Student: A glutamate sits among the leucines and isoleucines of this site on TrkA, a bacterial potassium transport protein. How does a minibinder meet such a surface?

The target is MRQIAVIGLGKFGVSVARELCEKGAQVIAIDKNKERVEDLKHCVSYAATLDAVDKDALKSVGIQDIDIAIVSIGDDIEANLLATLLLKKLGVRKIWSRAISPLQQEILKALEVDEIINLEEEMGKIVARSLVSTSITKHIPLSSGHSIAEIKIPQAFIGKSIREINPREKFNINIVAIKKKIPQIDELGERTFGELIEDVPSPNKPLEEEDILLVVGTDENIKRFSER

The starting binder is GDEEKKRRREKFKKLFSKIFKVVKKYLKIFKDKKTQKKLIKLMFKMILVLDDDPDDDSKKEASKLIKKYAKILKDVPGAKELAKELLDVLFN

Co-folded model of the target and the binder:
Amino acid sequence: MRQIAVIGLGKFGVSVARELCEKGAQVIAIDKNKERVEDLKHCVSYAATLDAVDKDALKSVGIQDIDIAIVSIGDDIEANLLATLLLKKLGVRKIWSRAISPLQQEILKALEVDEIINLEEEMGKIVARSLVSTSITKHIPLSSGHSIAEIKIPQAFIGKSIREINPREKFNINIVAIKKKIPQIDELGERTFGELIEDVPSPNKPLEEEDILLVVGTDENIKRFSER
Amino acid sequence: GDEEKKRRREKFKKLFSKIFKVVKKYLKIFKDKKTQKKLIKLMFKMILVLDDDPDDDSKKEASKLIKKYAKILKDVPGAKELAKELLDVLFN
């Protein structure tokens, strides 16, 4: 069972702490603001009102025995950096730290923290992709301008087989899997939909309107294919 | 007591803020990423030595680090000024 410290209980830190508890982790939630700590007290394994710059207080909550500490102090870059430095001094096994500026990110890289969370930048990318694309739902860059992408089936291809579409020759892309929508019954007994992945798709079966195609190719070729 | 510990922490926080202010200034002046990384590591090593009670001994150790890095960076424009400003923060 993982023990995880969440230091900084702003909106992001609270969300992380609640999700971790829901997933079965033992959470130590830390903030200098008493009200924020009280709001989480019944949700997490342990909640402590302390200043993350207080080395003795961090030791008293057993910070040295934690598997991962996440420093999620958002608006106070100095407090975030100082807390991160003290955790490294105390020998915490793994440290994740939030960054809100390029400068902060470069400092955290030089400090060799285990993970840097650039929340605003990553969410901005997700939002921008959602706003400009009606067909590409996920996009994972590879090297050299190549990507893996999830694409809503283009209108022109509904009812056609992979062989008829001929994506390798016509578009220089590969369709590597198909996500299909499947009827399910949820925990409340209501009808909903799950996903089934066909990771060896038949070249001869007609594609369906609700299908999501997992494709590999250059960004240019994926875009050209997705726009059909 | 608890009042003395709080006073030491506030003094340490103020010292960190002054050190960080100088570090930020020179991270903008130094264009080379390797030089920037060395400056950040100097800051980290200084904080490790200064602890939450920066006394004369810990300040002496921090000054040795500053002088060591000044020698490593002797050919970098601005390195002497950086060292002077950091020493000023420790002792003034």

Tutor: Two binder helices lie across that glutamate, E78, and a nonpolar patch edged with charges. All structures and effects on binding here are computed estimates, untested by experiment.

Student: Take the binder substitutions S17Y, I47E and D51S. S17 hydrogen-bonds to target E78, I47 touches target L85, and binder D51 pairs with target K55 and K89.

Tutor: Together they are expected to hurt badly. Y17 hydrogen-bonds to target D76 and E47 pairs with K89, but the salt bridges from position 51 disappear. Placing a charge against L85 may also be costly.

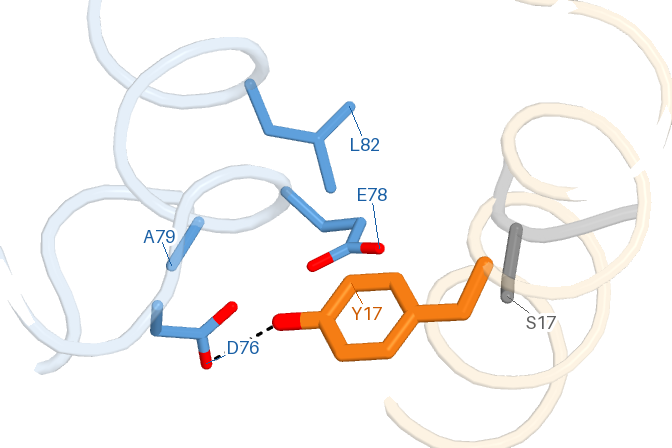
S17Y near target E78 and D76, with the old side chain gray, the new one orange and target residues blue. In every panel, a dashed line is a polar contact in that particular model; only those that persist from model to model count as bonds in the text.

Student: What about R9A? That arginine forms a salt bridge with target D54.

Tutor: It is expected to hurt. Alanine hardly reaches D54, suggesting this position needs a longer side chain.

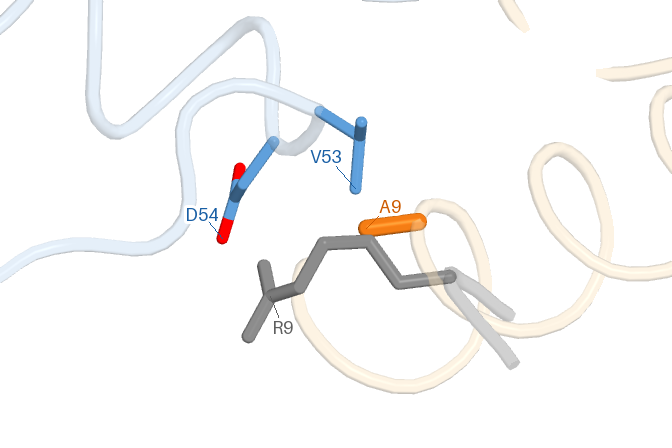
R9A beside target V53 and D54.

Student: And M43I, where methionine only grazes target I107?

Tutor: Expect it to hurt. Isoleucine makes no lasting target contact, and binder K41 loses its bridge to target E112, though the contacts offer no firm explanation.

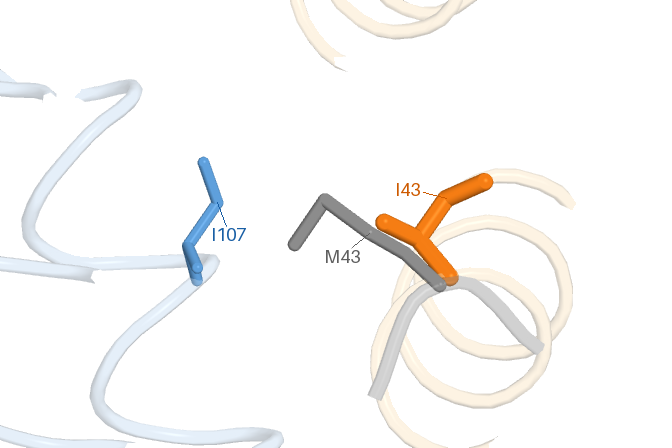
M43I near target I107.

Student: How about K5Q with F44M? K5 brushes target D56, while F44 rests on target L85, K88 and L111.

Tutor: Little change is expected. Q5 has no steady partner, and M44 keeps L85 and L111, so an aromatic ring seems dispensable there.

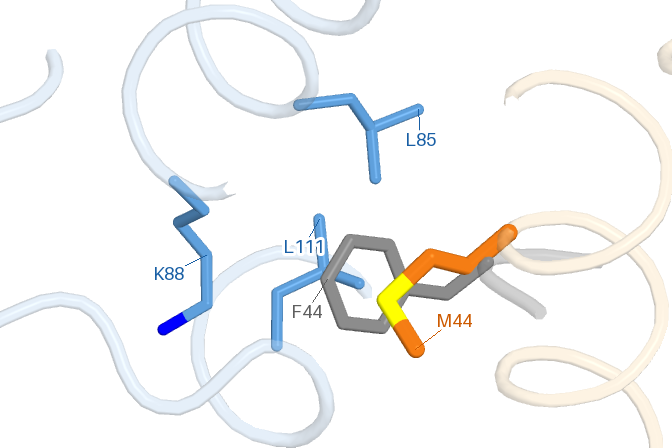
F44M among target L85, K88 and L111.

Student: Consider F16L, F30Y and D51F. F16 covers target E78, L82 and L85, F30 has no regular contact, and binder D51 bridges to target K55 and K89.

Tutor: This variant is expected to hurt severely, and no reliable binding arrangement emerges. Shrinking F16 or putting a nonpolar ring between lysines could each contribute.

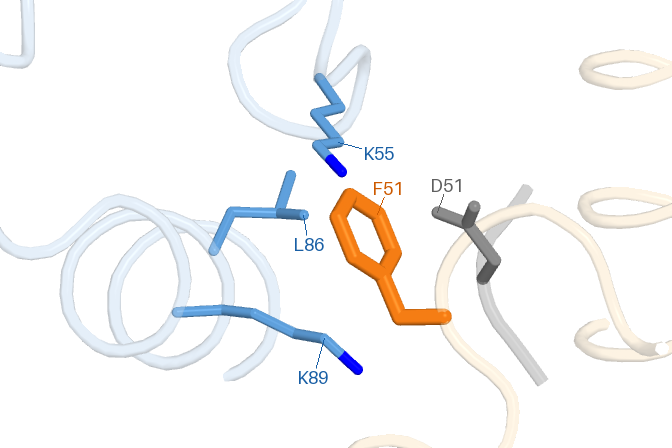
D51F near target K55, L86 and K89.

Student: What of F12L and K24V, whose original side chains lie against target L82 and L103, respectively?

Tutor: The pair is expected to hurt greatly, leaving the binder's placement uncertain. Both side chains get shorter, and valine favors helices less, but the causes cannot be separated.

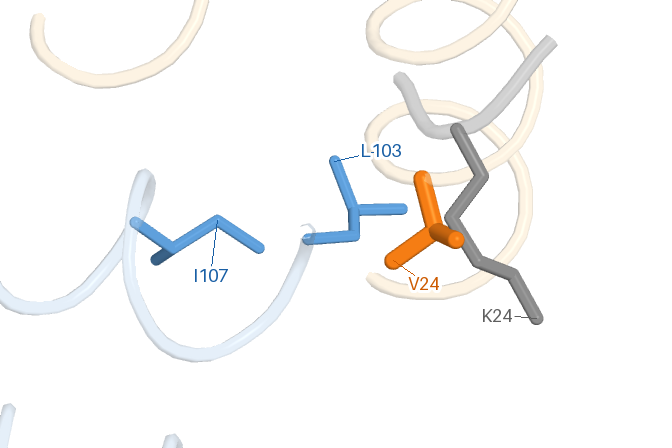
K24V near target L103 and I107.

Student: Then R9F, K13D and I40A? R9 pairs with target D54, K13 contacts target D51 and V53, and I40 meets target I107 and A110.

Tutor: They are expected to hurt considerably, with no convincing complex. Aspartate at 13 could repel target D51, and alanine offers less nonpolar surface.

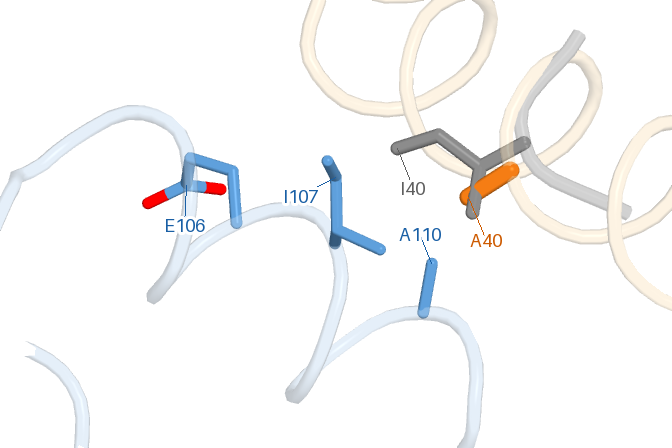
I40A beside target E106, I107 and A110.

Student: Suppose F16Y, L27V and L48D come together. F16 covers target E78, L82 and L85, L27 touches target L103 and I107, and L48 leans on target K89.

Tutor: Predicted binding is about unchanged. Y16 hydrogen-bonds to the E78 backbone and D48 pairs with K89, while contacts with L85 and I107 are reduced. Gains and losses may cancel.

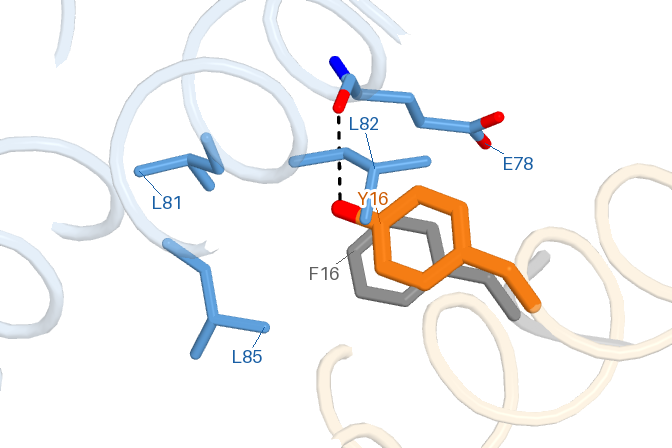
F16Y among target E78, L81, L82 and L85.

Student: Does I47L matter? The isoleucine sits against target L85.

Tutor: It is expected to hurt. Leucine still touches L85, but binder L48 loses its hydrogen bond to the target K89 backbone. Different branching may shift the helix.

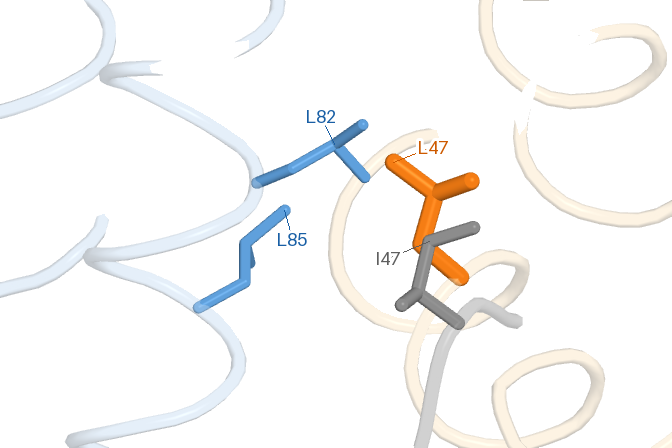
I47L beside target L82 and L85.

Student: And K24S alone, replacing the lysine on target L103?

Tutor: No real change is expected. Serine scarcely touches L103, so that contact seems to contribute little.

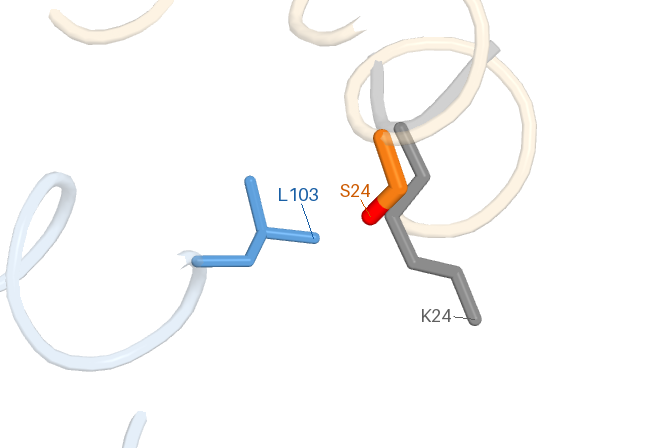
K24S near target L103.

Student: What happens with F20L and L48Q? F20 spans target E78, L81 and I107, and L48 rests on target K89.

Tutor: These are expected to hurt. L20 misses I107, and Q48 keeps only the backbone hydrogen bond to K89. Reduced packing is a plausible cause.

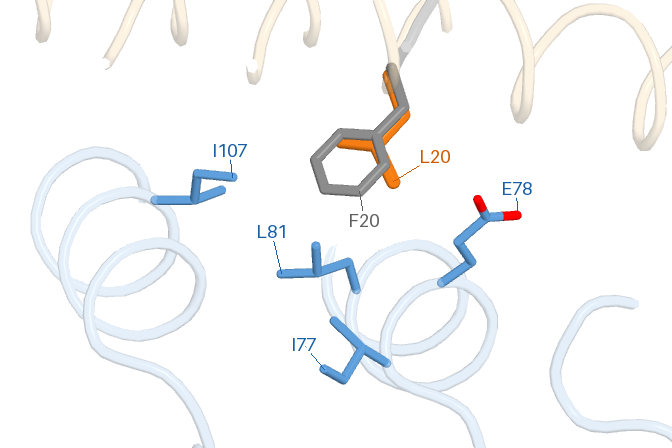
F20L among target I77, E78, L81 and I107.

Student: How does F44I fare, given the ring's contacts with target L85, K88 and L111?

Tutor: It is expected to help, and this variant becomes the current lead. I44 settles against target I107, A110 and L111, and binder M43 now packs against I107. A compact, branched side chain may fit this nonpolar patch better.

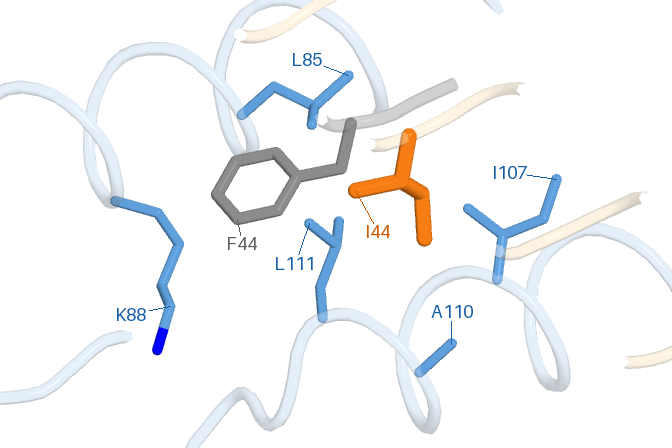
F44I among target L85, K88, I107, A110 and L111.

Student: On that background, take F16Y, F20W and D52E. F16 touches target E78 and L82, F20 spans target E78, L81, L103 and I107, and D52 grazes target K55.

Tutor: The combination is expected to hurt. Y16 bonds to the E78 backbone, W20 reaches target I77 and E52 pairs with K55. However, binder R9 loses its bridge to target D54 and approaches the like-charged K55. Tryptophan's bulk might displace the helix.

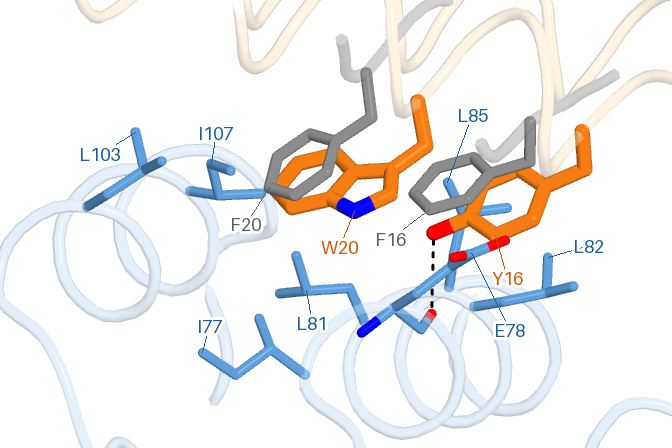
F20W and F16Y near target I77, E78, L81 and L82.

Student: What about F16Y with Q36R? F16 touches target E78 and L82, while Q36 has no steady partner.

Tutor: This pair is expected to help, and both join the current lead. Y16 keeps those contacts and hydrogen-bonds to the E78 backbone, while R36 forms a salt bridge with target E106. Either added polar interaction could be responsible.

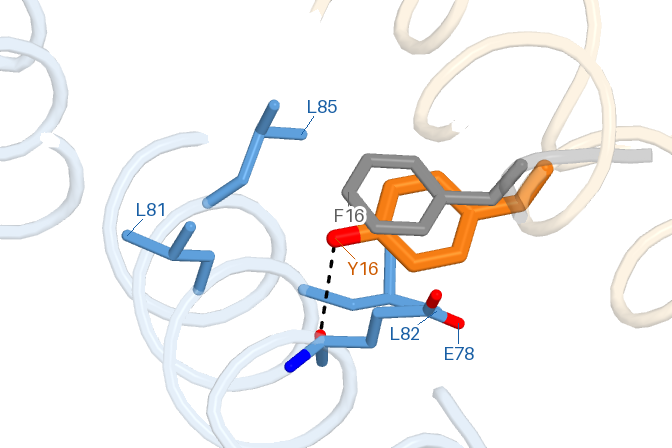
F16Y beside target E78, L81, L82 and L85.

Student: Now K5A, I44K and D52N? K5 brushes target D56, I44 contacts target L85, A110 and L111, and D52 now bridges to target K55 and K89.

Tutor: Expect them to hurt. A5 loses contact, K44 brings charge among leucines, and N52 trades its salt bridges for a hydrogen bond to K55. The latter changes seem the likelier costs.

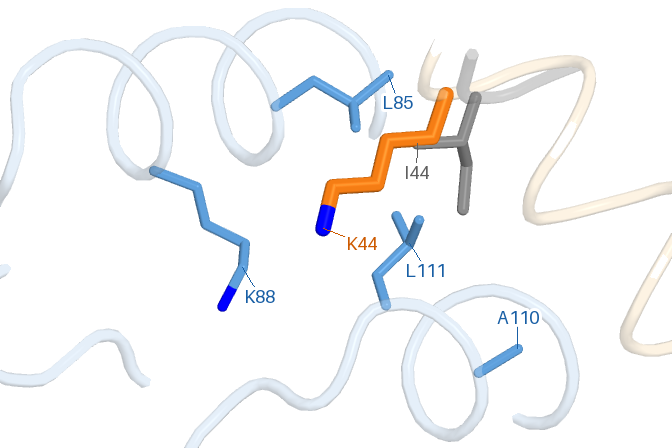
I44K among target L85, K88, A110 and L111.

Student: Consider R9F, M43F and D51S. R9 contacts the target's V53 backbone, D54 and K55, M43 touches target I107, and binder D51 pairs with target K55 and K89.

Tutor: Together they are expected to help, and all enter the current lead. F9 lies across target D51, V53 and D54, S51 hydrogen-bonds to K89, and F43 only skims I107. The ring at 9 may replace arginine's packing without bringing positive charge near K55, but no substitution is isolated. R9F and D51S also appeared in unfavorable variants, so context evidently matters.

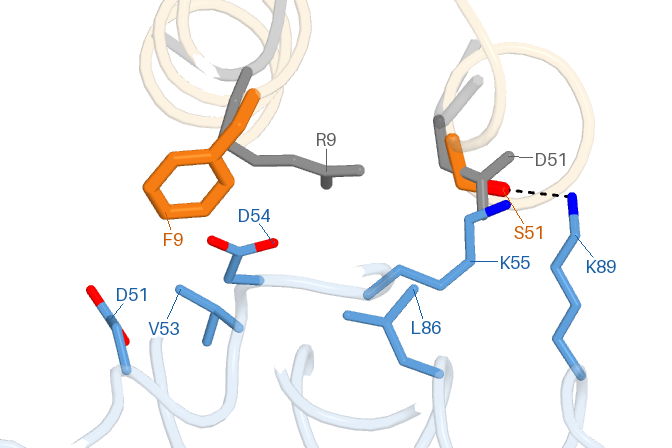
R9F and D51S near target V53, D54, K55 and K89.

Student: What of Y16A, L27M and R36Q? Y16 packs against and hydrogen-bonds to target E78 and L82, L27 touches target L103, and R36 pairs with target E106.

Tutor: They are expected to hurt. M27 keeps L103, but A16 touches only L82 and Q36 loses E106. The lost ring and polar contacts probably explain it.

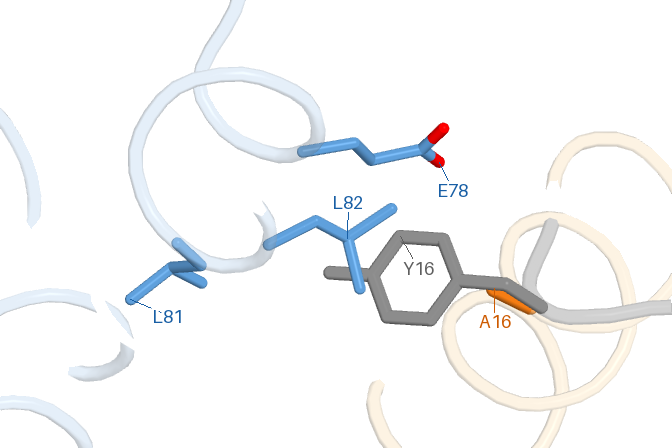
Y16A near target E78, L81 and L82.

Student: And F20N, replacing the ring against target E78 and L81?

Tutor: That alone is expected to hurt severely, with no dependable placement for the binder. Small, polar asparagine presumably cannot cover L81 as phenylalanine does.

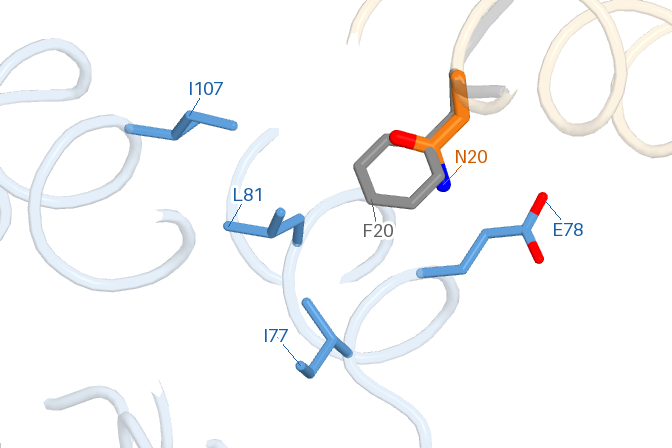
F20N laid onto the earlier design's pose, near target I77, E78, L81 and I107.

Student: Which design comes out best overall?

Tutor: The one carrying R9F, Y at 16 from F16Y, Q36R, M43F, F44I and D51S. Its modeled interface is confident, and its predicted binding is far better than the starting binder's.

Its sequence is GDEEKKRRFEKFKKLYSKIFKVVKKYLKIFKDKKTRKKLIKLFIKMILVLSDDPDDDSKKEASKLIKKYAKILKDVPGAKELAKELLDVLFN

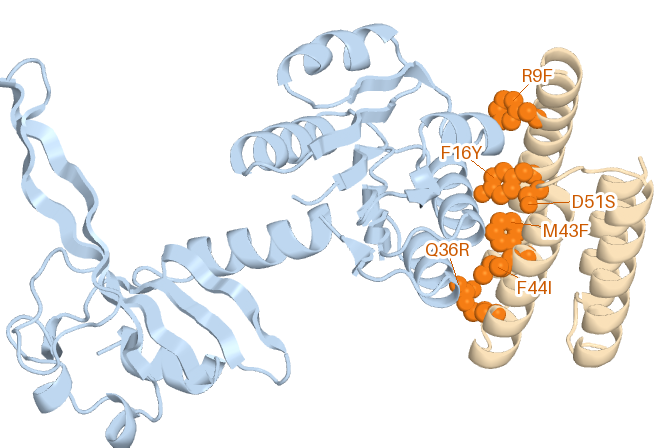
The final complex, with the target pale blue, the binder pale orange and side chains differing from the start as orange spheres.

Student: So what does this target want?

Tutor: The predictions favor a nonpolar center: binder F20 on target L81, an aromatic residue at binder 16 over target E78 and L82, and binder I44 and I47 against the target's L85, A110 and L111 patch. Position 9 suits a large side chain over target V53 and D54.

Around that center, the favored design matches charges, with binder K13 at target D51, binder R36 at target E106, and binder D52 at target K55 and K89, although these were never changed alone.

The predictions argue against shrinking F20 or making it polar, against alanine at 9, isoleucine at 43 and leucine at 47, and, less directly, against charges at 44 or 47 facing the target's leucines.